# Fitting a minibinder to a hemerythrin-like protein

The surface this binder covers is mostly helical. Leucines, histidines and a tryptophan lie among charged side chains, with loops from both ends of the chain at the edges. It belongs to a hemerythrin-like domain-containing protein from Bacteroidota, and the binder is a 64-residue minibinder. All structures and binding outcomes here are computed predictions, not measurements.

Target sequence: MKRTSQLLPVSREHHFGLLFCWKIRQGIKKSIAVERMLKYLKFFFDGHLKEHFADEERLLFTDRADTLVQAAISHHIALCREIESLLNSAGTVKPEQLGRLADKLDEHIRFEERTLFPHLEQVLPAGQLDVIGEKLHDHNRDVFIDIYPDEFWLNQSASL

Starting binder: QEDDEEEREELLEMLFDLDGEELDKLLEIFVDFKENGASVAEFKAQLSPKQFQLFIFLYEDFLV

Modelled complex:
Amino acid sequence: MKRTSQLLPVSREHHFGLLFCWKIRQGIKKSIAVERMLKYLKFFFDGHLKEHFADEERLLFTDRADTLVQAAISHHIALCREIESLLNSAGTVKPEQLGRLADKLDEHIRFEERTLFPHLEQVLPAGQLDVIGEKLHDHNRDVFIDIYPDEFWLNQSASL
Amino acid sequence: QEDDEEEREELLEMLFDLDGEELDKLLEIFVDFKENGASVAEFKAQLSPKQFQLFIFLYEDFLV
């Protein structure tokens, strides 16, 4: 099912999340030091993911009686809590914990793209979708730039 | 402008249709191409047409 133009702004941002998940899985596969991956997690969370979740909840996930919306918000809460816990306990974090985070974020993004967004596109009136789309376009003027100096997911960076 | 936007929308749809295992496999091929100097012909031969289009989309992001 093709994404409507109204939801494209948030859908475009999801590829950063899928790439984040892949980068973490690569770091684990290459036995990259956990602290290096946690620094990237903090960069990604502070620079993109936290605001991405907040924008969705404020502008798109407004019908709090909708059970799929409730599920998405529950995913956001759980993911944010897990990320904050990992960042606050950096000295004790194991690679498996980062792997589980990546899997949960990946599953959440696919839930939004495969289940939630198609549902919202069907149940929301077209006029309401247009208003949401206008707000999302206006709000997304500051595009996240995923440029990070420590490219630990690349082969030539793995030995550092 | 309109053609570029439609192409990106189609590539996003393709990206989200892949499962996590398929995406990881594709991205490992991207890393090999970028780092190991594989020819475009060798790289393209490893991919379906759909996968190759997705690589071009993702590769642009890593270059820019």

Each trial mutates the binder and compares the result with the parent sequence, meaning the best design so far.

## Helices 1 and 2 and their charged neighbours

Following p.Glu9Val, p.Leu23Phe and p.Asp24Glu in trial 1, predicted binding is essentially unaltered. In helix 1, Val9 keeps the glutamate's contact with target Leu8 and adds target Arg3. In helix 2, Phe23 rests on target Leu18 as the leucine does, and Glu24 preserves both the packing on target Trp22 and the salt bridge to target Arg25. The new side chains largely repeat the old jobs, and the parent sequence stays.

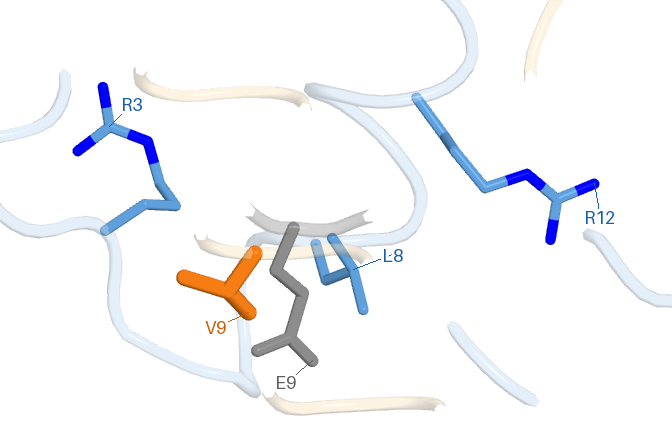
Binder p.Glu9Val beside target Arg3, Leu8 and Arg12, with the old side chain gray, the new one orange and target residues blue. These views use one predicted model apiece and draw its polar contacts as dashes; the discussion ignores those that don't recur across predictions.

Trial 2 puts p.Gly20Arg and p.Asp24Gly on the binder, and modelled binding goes up. Gly20 only grazes the target, whereas Arg20 forms a salt bridge with target Asp103 and lies against target Arg25, despite their like charges. Gly24 gives up the aspartate's bridge to that arginine and most of its contact with target Trp22. The new charge pair plausibly outweighs these losses, though neither mutation is tested alone. Both are carried forward.

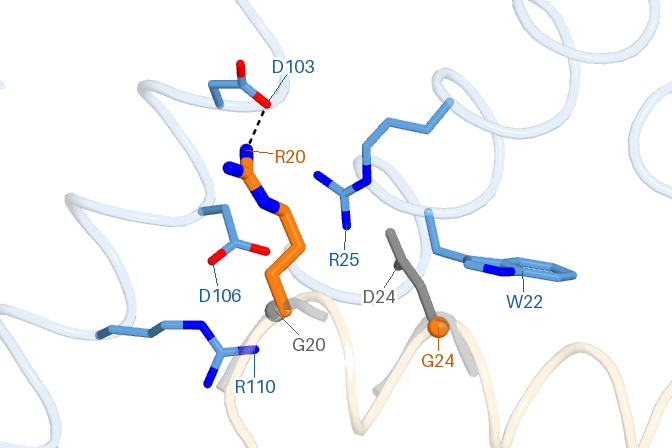
Binder p.Gly20Arg and p.Asp24Gly with target Trp22, Arg25, Asp103, Asp106 and Arg110.

Trial 3 compares the p.Glu6Gln, p.Glu13Arg and p.Leu23Ser variant with the parent sequence, and predicts far worse binding. It yields no reliable bound structure, so only the old contacts can guide us. Binder Glu6 pairs with target Lys2, Glu13 hydrogen-bonds to the backbone of target Met1, and Leu23 covers target Leu18. Removing acids near a positive N-terminus could hurt, as could swapping a hydrophobic contact for a small polar serine.

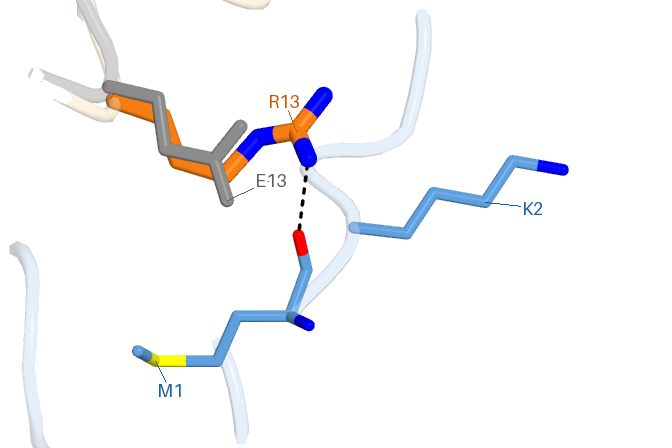
Binder p.Glu13Arg near target Met1 and Lys2.

## The turn after helix 1

Following p.Leu18Gln and p.Leu58Tyr in trial 4, predicted binding is sharply reduced, and the binder cannot be placed with confidence. In the parent sequence, loop residue Leu18 hydrogen-bonds through its backbone to target Arg110 and Arg114, while Leu58 in helix 4 just brushes target Leu19. Glutamine has the same backbone, so these contacts do not explain the loss. Either leucine may help hold the binder's own shape.

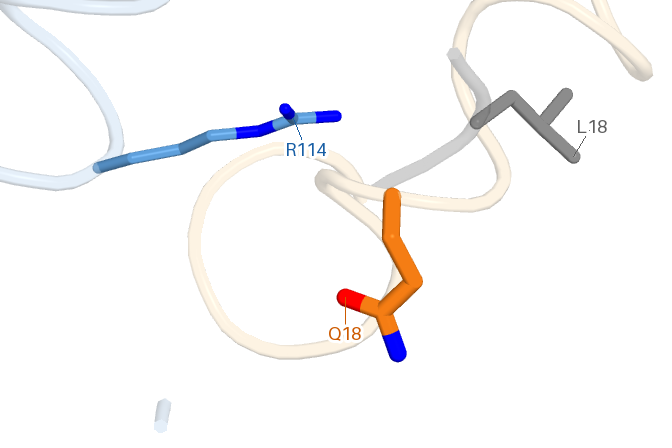
Binder p.Leu18Gln near target Arg114, with the variant laid onto the earlier design's pose.

With p.Phe16Tyr, p.Leu18Gln and p.Glu35Val in trial 5, computed binding is far down, again without a dependable structure. The parent's Phe16 nestles among target Ser11, His14, Leu18 and Glu113, where an added hydroxyl may not fit. Its Glu35, in helix 2, hydrogen-bonds to target Asn155, which a valine side chain cannot do. Since p.Leu18Gln recurs, that mutation alone might account for both results.

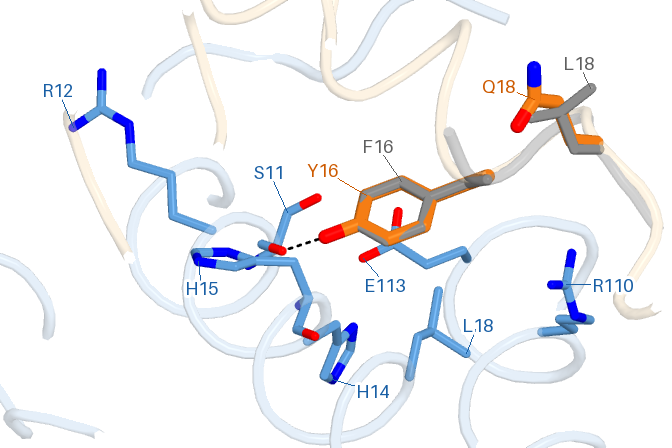
Binder p.Phe16Tyr and p.Leu18Gln with target Ser11, Arg12, His14, His15, Leu18, Arg110 and Glu113.

## Along the target's first helix

The p.Leu12Tyr and p.Leu27Tyr variant of trial 6 is predicted to bind better than the parent sequence. Binder Leu12 touches only target Arg12, but Tyr12 spreads across Leu8 and Ser11 as well. Binder Tyr27 retains the leucine's contacts with target Leu19 and Trp22, and also packs against and hydrogen-bonds to target His15. A broad ring with a polar tip seems well suited to this partly greasy, partly polar surface. Both tyrosines are kept, and they share the credit.

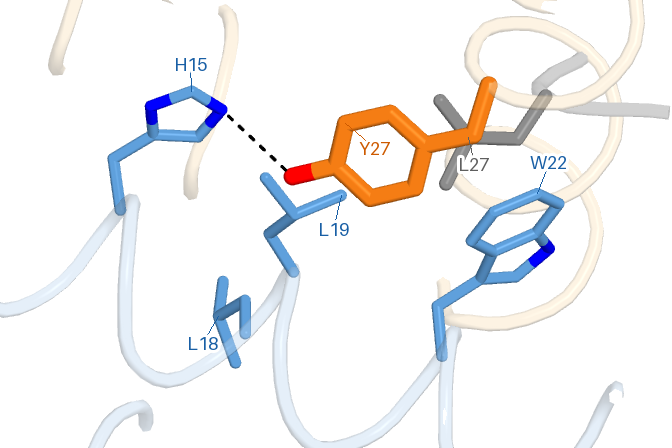
Binder p.Leu27Tyr with target His15, Leu18, Leu19 and Trp22.

Following p.Glu5Ser and p.Leu23Ala in trial 7, modelled binding is greatly reduced. Ser5 hardly reaches target Leu8, on which the glutamate rests, and Ala23 loses target Leu18. The hydrogen bond from binder Tyr27 to target His15 also disappears. Position 23 has now accepted phenylalanine, while serine and alanine both appear in much poorer variants. That suggests a need for hydrophobic bulk, although other mutations accompany each change.

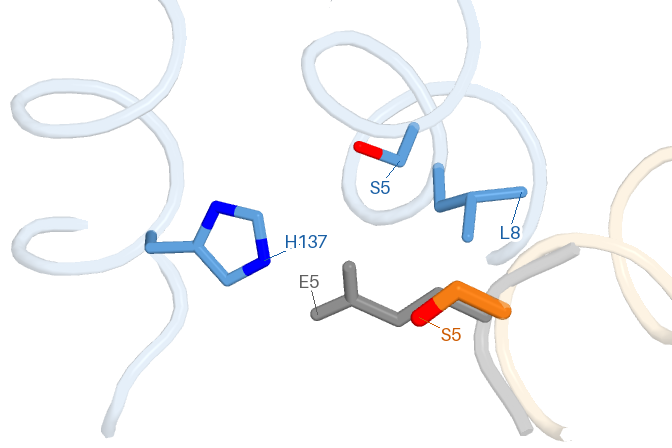
Binder p.Glu5Ser with target Ser5, Leu8 and His137.

## Both ends of helix 2

Trial 8 introduces p.Leu18Arg and p.Glu35Thr, and predicted binding is far below the parent sequence's. No trustworthy complex emerges. Arg18 would bring positive charge near target Arg110, which the leucine's backbone binds. Thr35 may be too short to copy the glutamate's hydrogen bonds to target Asn155 and the Gln156 backbone. Repulsion would not explain the glutamine variants at position 18, so loss of the leucine itself is the simpler inference.

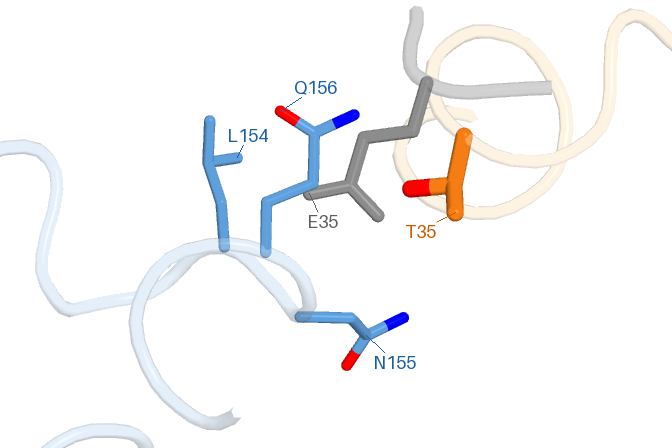
Binder p.Glu35Thr near target Leu154, Asn155 and Gln156, with the variant laid onto the earlier design's pose.

In trial 9, the p.Arg20Lys and p.Lys34Gln variant is judged worse in predicted binding. The parent's Arg20 now bridges both target Asp103 and Asp106, while Lys20 holds only Asp103 and still sits near the positive target Arg25. Arginine's wide, forked tip is probably better at spanning two acids. Neutral Gln34 also forfeits the lysine's salt bridge with target Glu151, so either loss could matter. Neither mutation is kept.

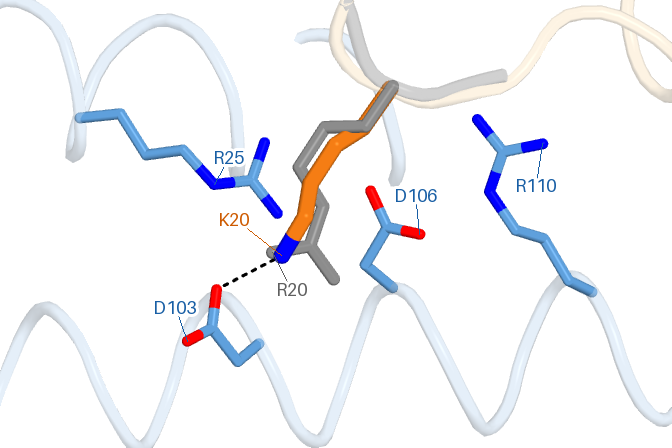
Binder p.Arg20Lys with target Arg25, Asp103, Asp106 and Arg110.

## The flanks of the interface

Following p.Glu5Ile, p.Arg8Tyr and p.Leu58Tyr in trial 10, computed binding is steeply reduced, with no convincing placement of the binder. In the parent sequence, Glu5 lies on target Leu8, Arg8 skims it, and Leu58 now meets target His15. This is the second large drop involving Tyr58. Its ring may crowd the binder's core or the interface, but the helix 1 mutations could also be responsible.

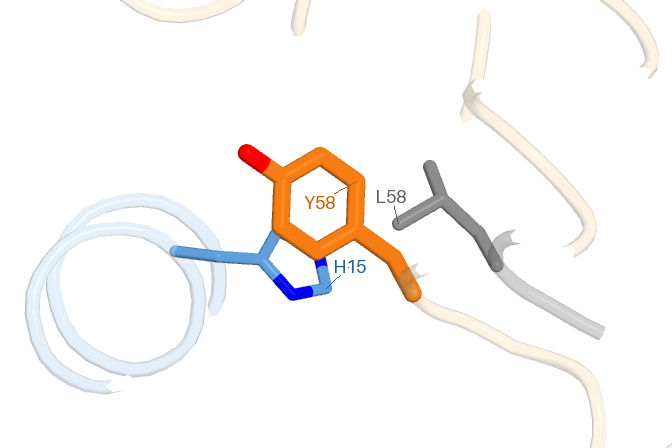
Binder p.Leu58Tyr near target His15, with the variant laid onto the earlier design's pose.

With p.Glu9Ala, p.Glu28Gln and p.Gly37Leu in trial 11, predicted binding is about flat. Ala9 trades the glutamate's contacts with target Thr4, Ser5 and Leu8 for one with Arg3. Where Glu28 makes only glancing contact, Gln28 settles on target Trp22 and hydrogen-bonds to target Asn155. Leu37, in the loop after helix 2, just reaches that asparagine. Gains and losses may cancel, and the parent sequence stands.

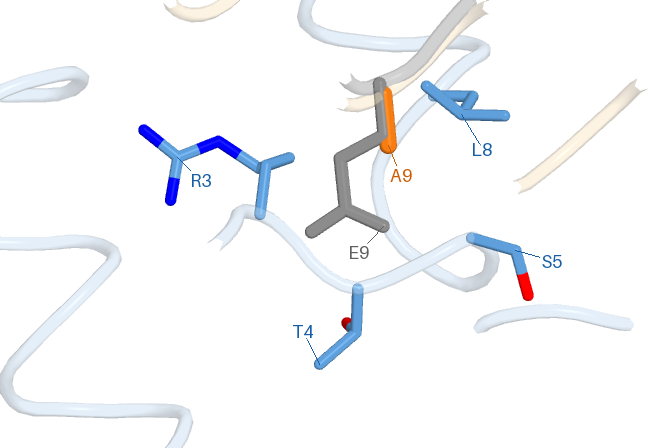
Binder p.Glu9Ala with target Arg3, Thr4, Ser5 and Leu8.

Trial 12 tests p.Leu15Phe, p.Lys34Arg and p.Phe62Leu, and the variant is predicted to bind far worse. The whole binder shifts. Phe15 loses the leucine's hold on target His15, and Leu62 in helix 4 touches target Phe16 instead of His15 and Leu19. Binder Phe16 also loses its backbone bond to target Arg114. Arg34 preserves the bridge to target Glu151, so the reshaped packing around target His15 is the likelier cause.

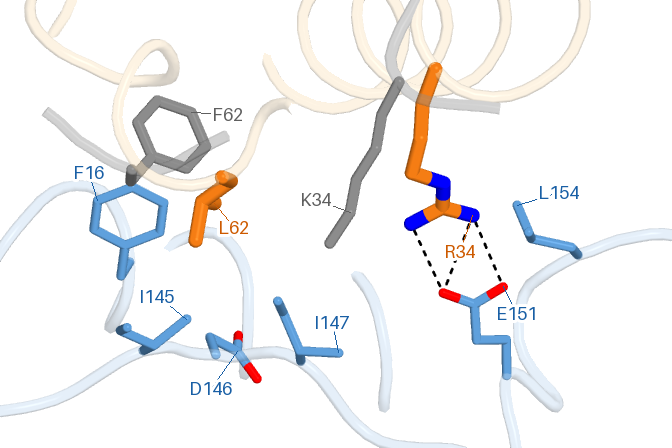
Binder p.Phe62Leu and p.Lys34Arg with target Phe16, Ile145, Asp146, Ile147, Glu151 and Leu154, the old binder laid onto the new pose.

## The target's terminal loops

Following p.Arg8Lys, p.Gly37Leu and p.Phe43Val in trial 13, predicted binding is enhanced. Lys8 packs against target Leu8, which the arginine only skims, and Leu37 adds a faint touch on target Asn155. Position 43, in helix 3, has no consistent target contact before or after. Binder Asp32 gains a hydrogen bond to target Asn155 as binder Glu35 loses one. These small changes do not clearly explain the gain, but all three mutations are carried forward.

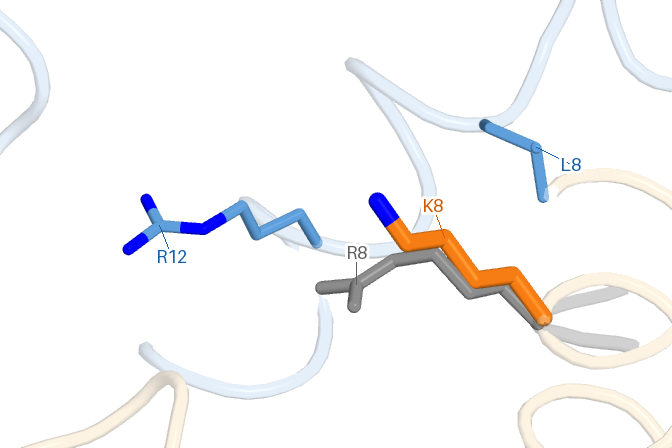
Binder p.Arg8Lys with target Leu8 and Arg12.

Trial 14 places p.Glu9Ala, p.Glu28Gln and p.Glu35Gln on the binder, and modelled binding rises. Ala9 again retains only target Arg3, and Gln28 again engages target Trp22 and Asn155. Glu35 bonds to the backbone of target Asn155 and Gln156, whereas Gln35 packs on Leu154 and Asn155 and bonds to both the backbone and side chain of the latter. An amide can donate as well as accept hydrogen bonds, which may suit this loop. The flat result in trial 11 points toward Gln35 as the difference, though the backgrounds differ. All three join the parent sequence.

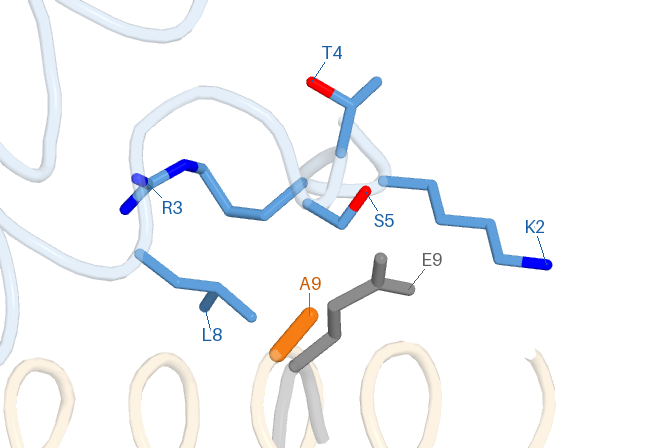
Binder p.Glu9Ala with target Lys2, Arg3, Thr4, Ser5 and Leu8.

## Around target His15

The p.Leu15Arg and p.Val64Pro variant of trial 15 is predicted to bind far worse, and gives no credible bound structure. Binder Val64, at the chain's end, has no regular target contact, while binder Leu15 sits on target His15. Both arginine and phenylalanine at position 15 accompany large drops, suggesting a snug space that suits leucine's size and shape.

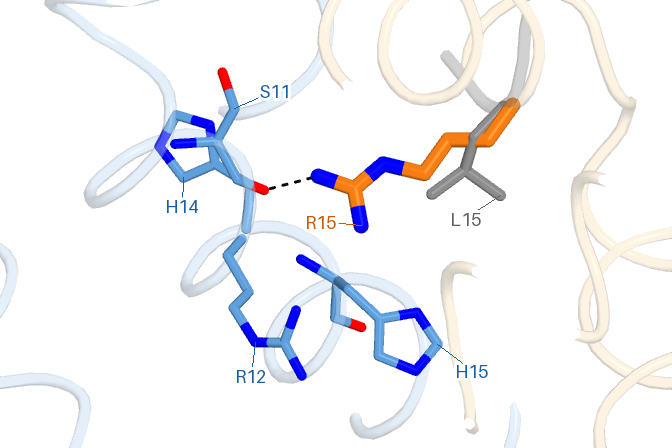
Binder p.Leu15Arg with target Ser11, Arg12, His14 and His15.

Following p.Glu5Thr, p.Tyr27Met and p.Phe62Glu in trial 16, predicted binding is reduced. Thr5 still touches target Ser5 but loses the glutamate's hydrogen bond to it and its contact with target Leu8. Met27 keeps target Leu19 and Trp22 but lets go of His15. Glu62 scarcely reaches target Phe16, where the phenylalanine covers both that ring and His15. Stripping two aromatic neighbours from the histidine is a plausible cause, and the parent sequence is retained.

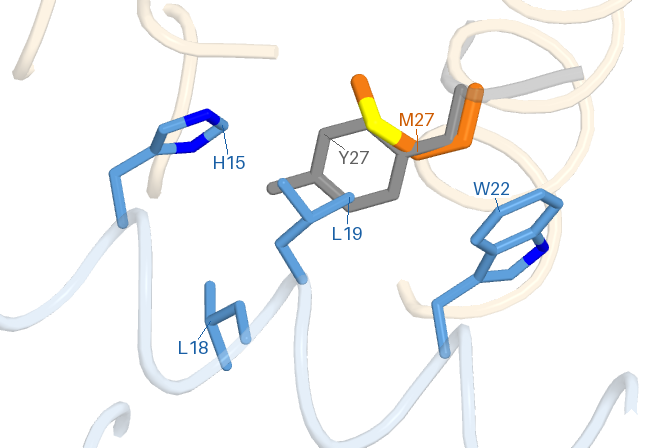
Binder p.Tyr27Met with target His15, Leu18, Leu19 and Trp22.

## What this surface asks of a binder

The best design comes from trial 14 and combines the mutations of trials 2, 6, 13 and 14. Its modelled interface is confident, and it is predicted to bind far better than the starting binder.

Final binder: QEDDEEEKAELYEMLFDLDREELGKLYQIFVDFKQNLASVAEVKAQLSPKQFQLFIFLYEDFLV

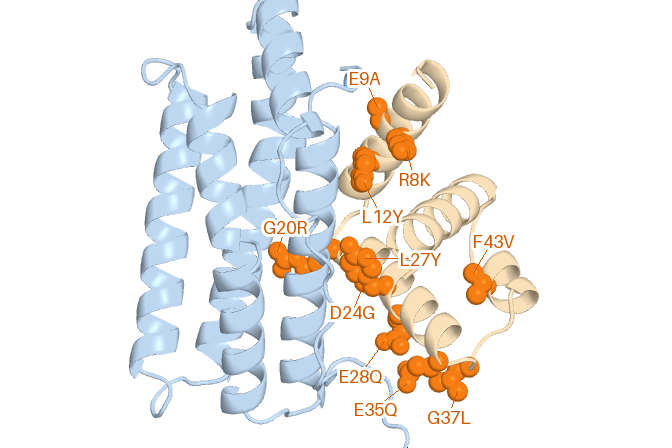
The whole final complex, with the target pale blue, the binder pale orange and side chains that differ from the start as orange spheres.

The predictions favor a hydrophobic and aromatic centre. Binder Leu15, Tyr27, Leu58 and Phe62 surround target His15, with the tyrosine adding a hydrogen bond. Binder Phe16 and a bulky hydrophobic residue at 23 cover target Leu18, while binder Tyr12 spans target Leu8, Ser11 and Arg12. The backbone at binder positions 16 and 18 engages target Arg110 and Arg114.

At the edges, they favor matched polar groups: binder Arg20 for target Asp103 and Asp106, a positive residue at 34 for target Glu151, glutamines at 28 and 35 for target Asn155, and glutamates at 5 and 6 for the target's N-terminal loop. Binder positions 9 and 24 appear more forgiving.

They disfavor replacing binder Leu15, Leu18 or Phe62, shrinking position 23, putting tyrosine at 58, or using short, branched side chains at 35. Because every trial changes several residues together, these preferences remain inferences about individual positions.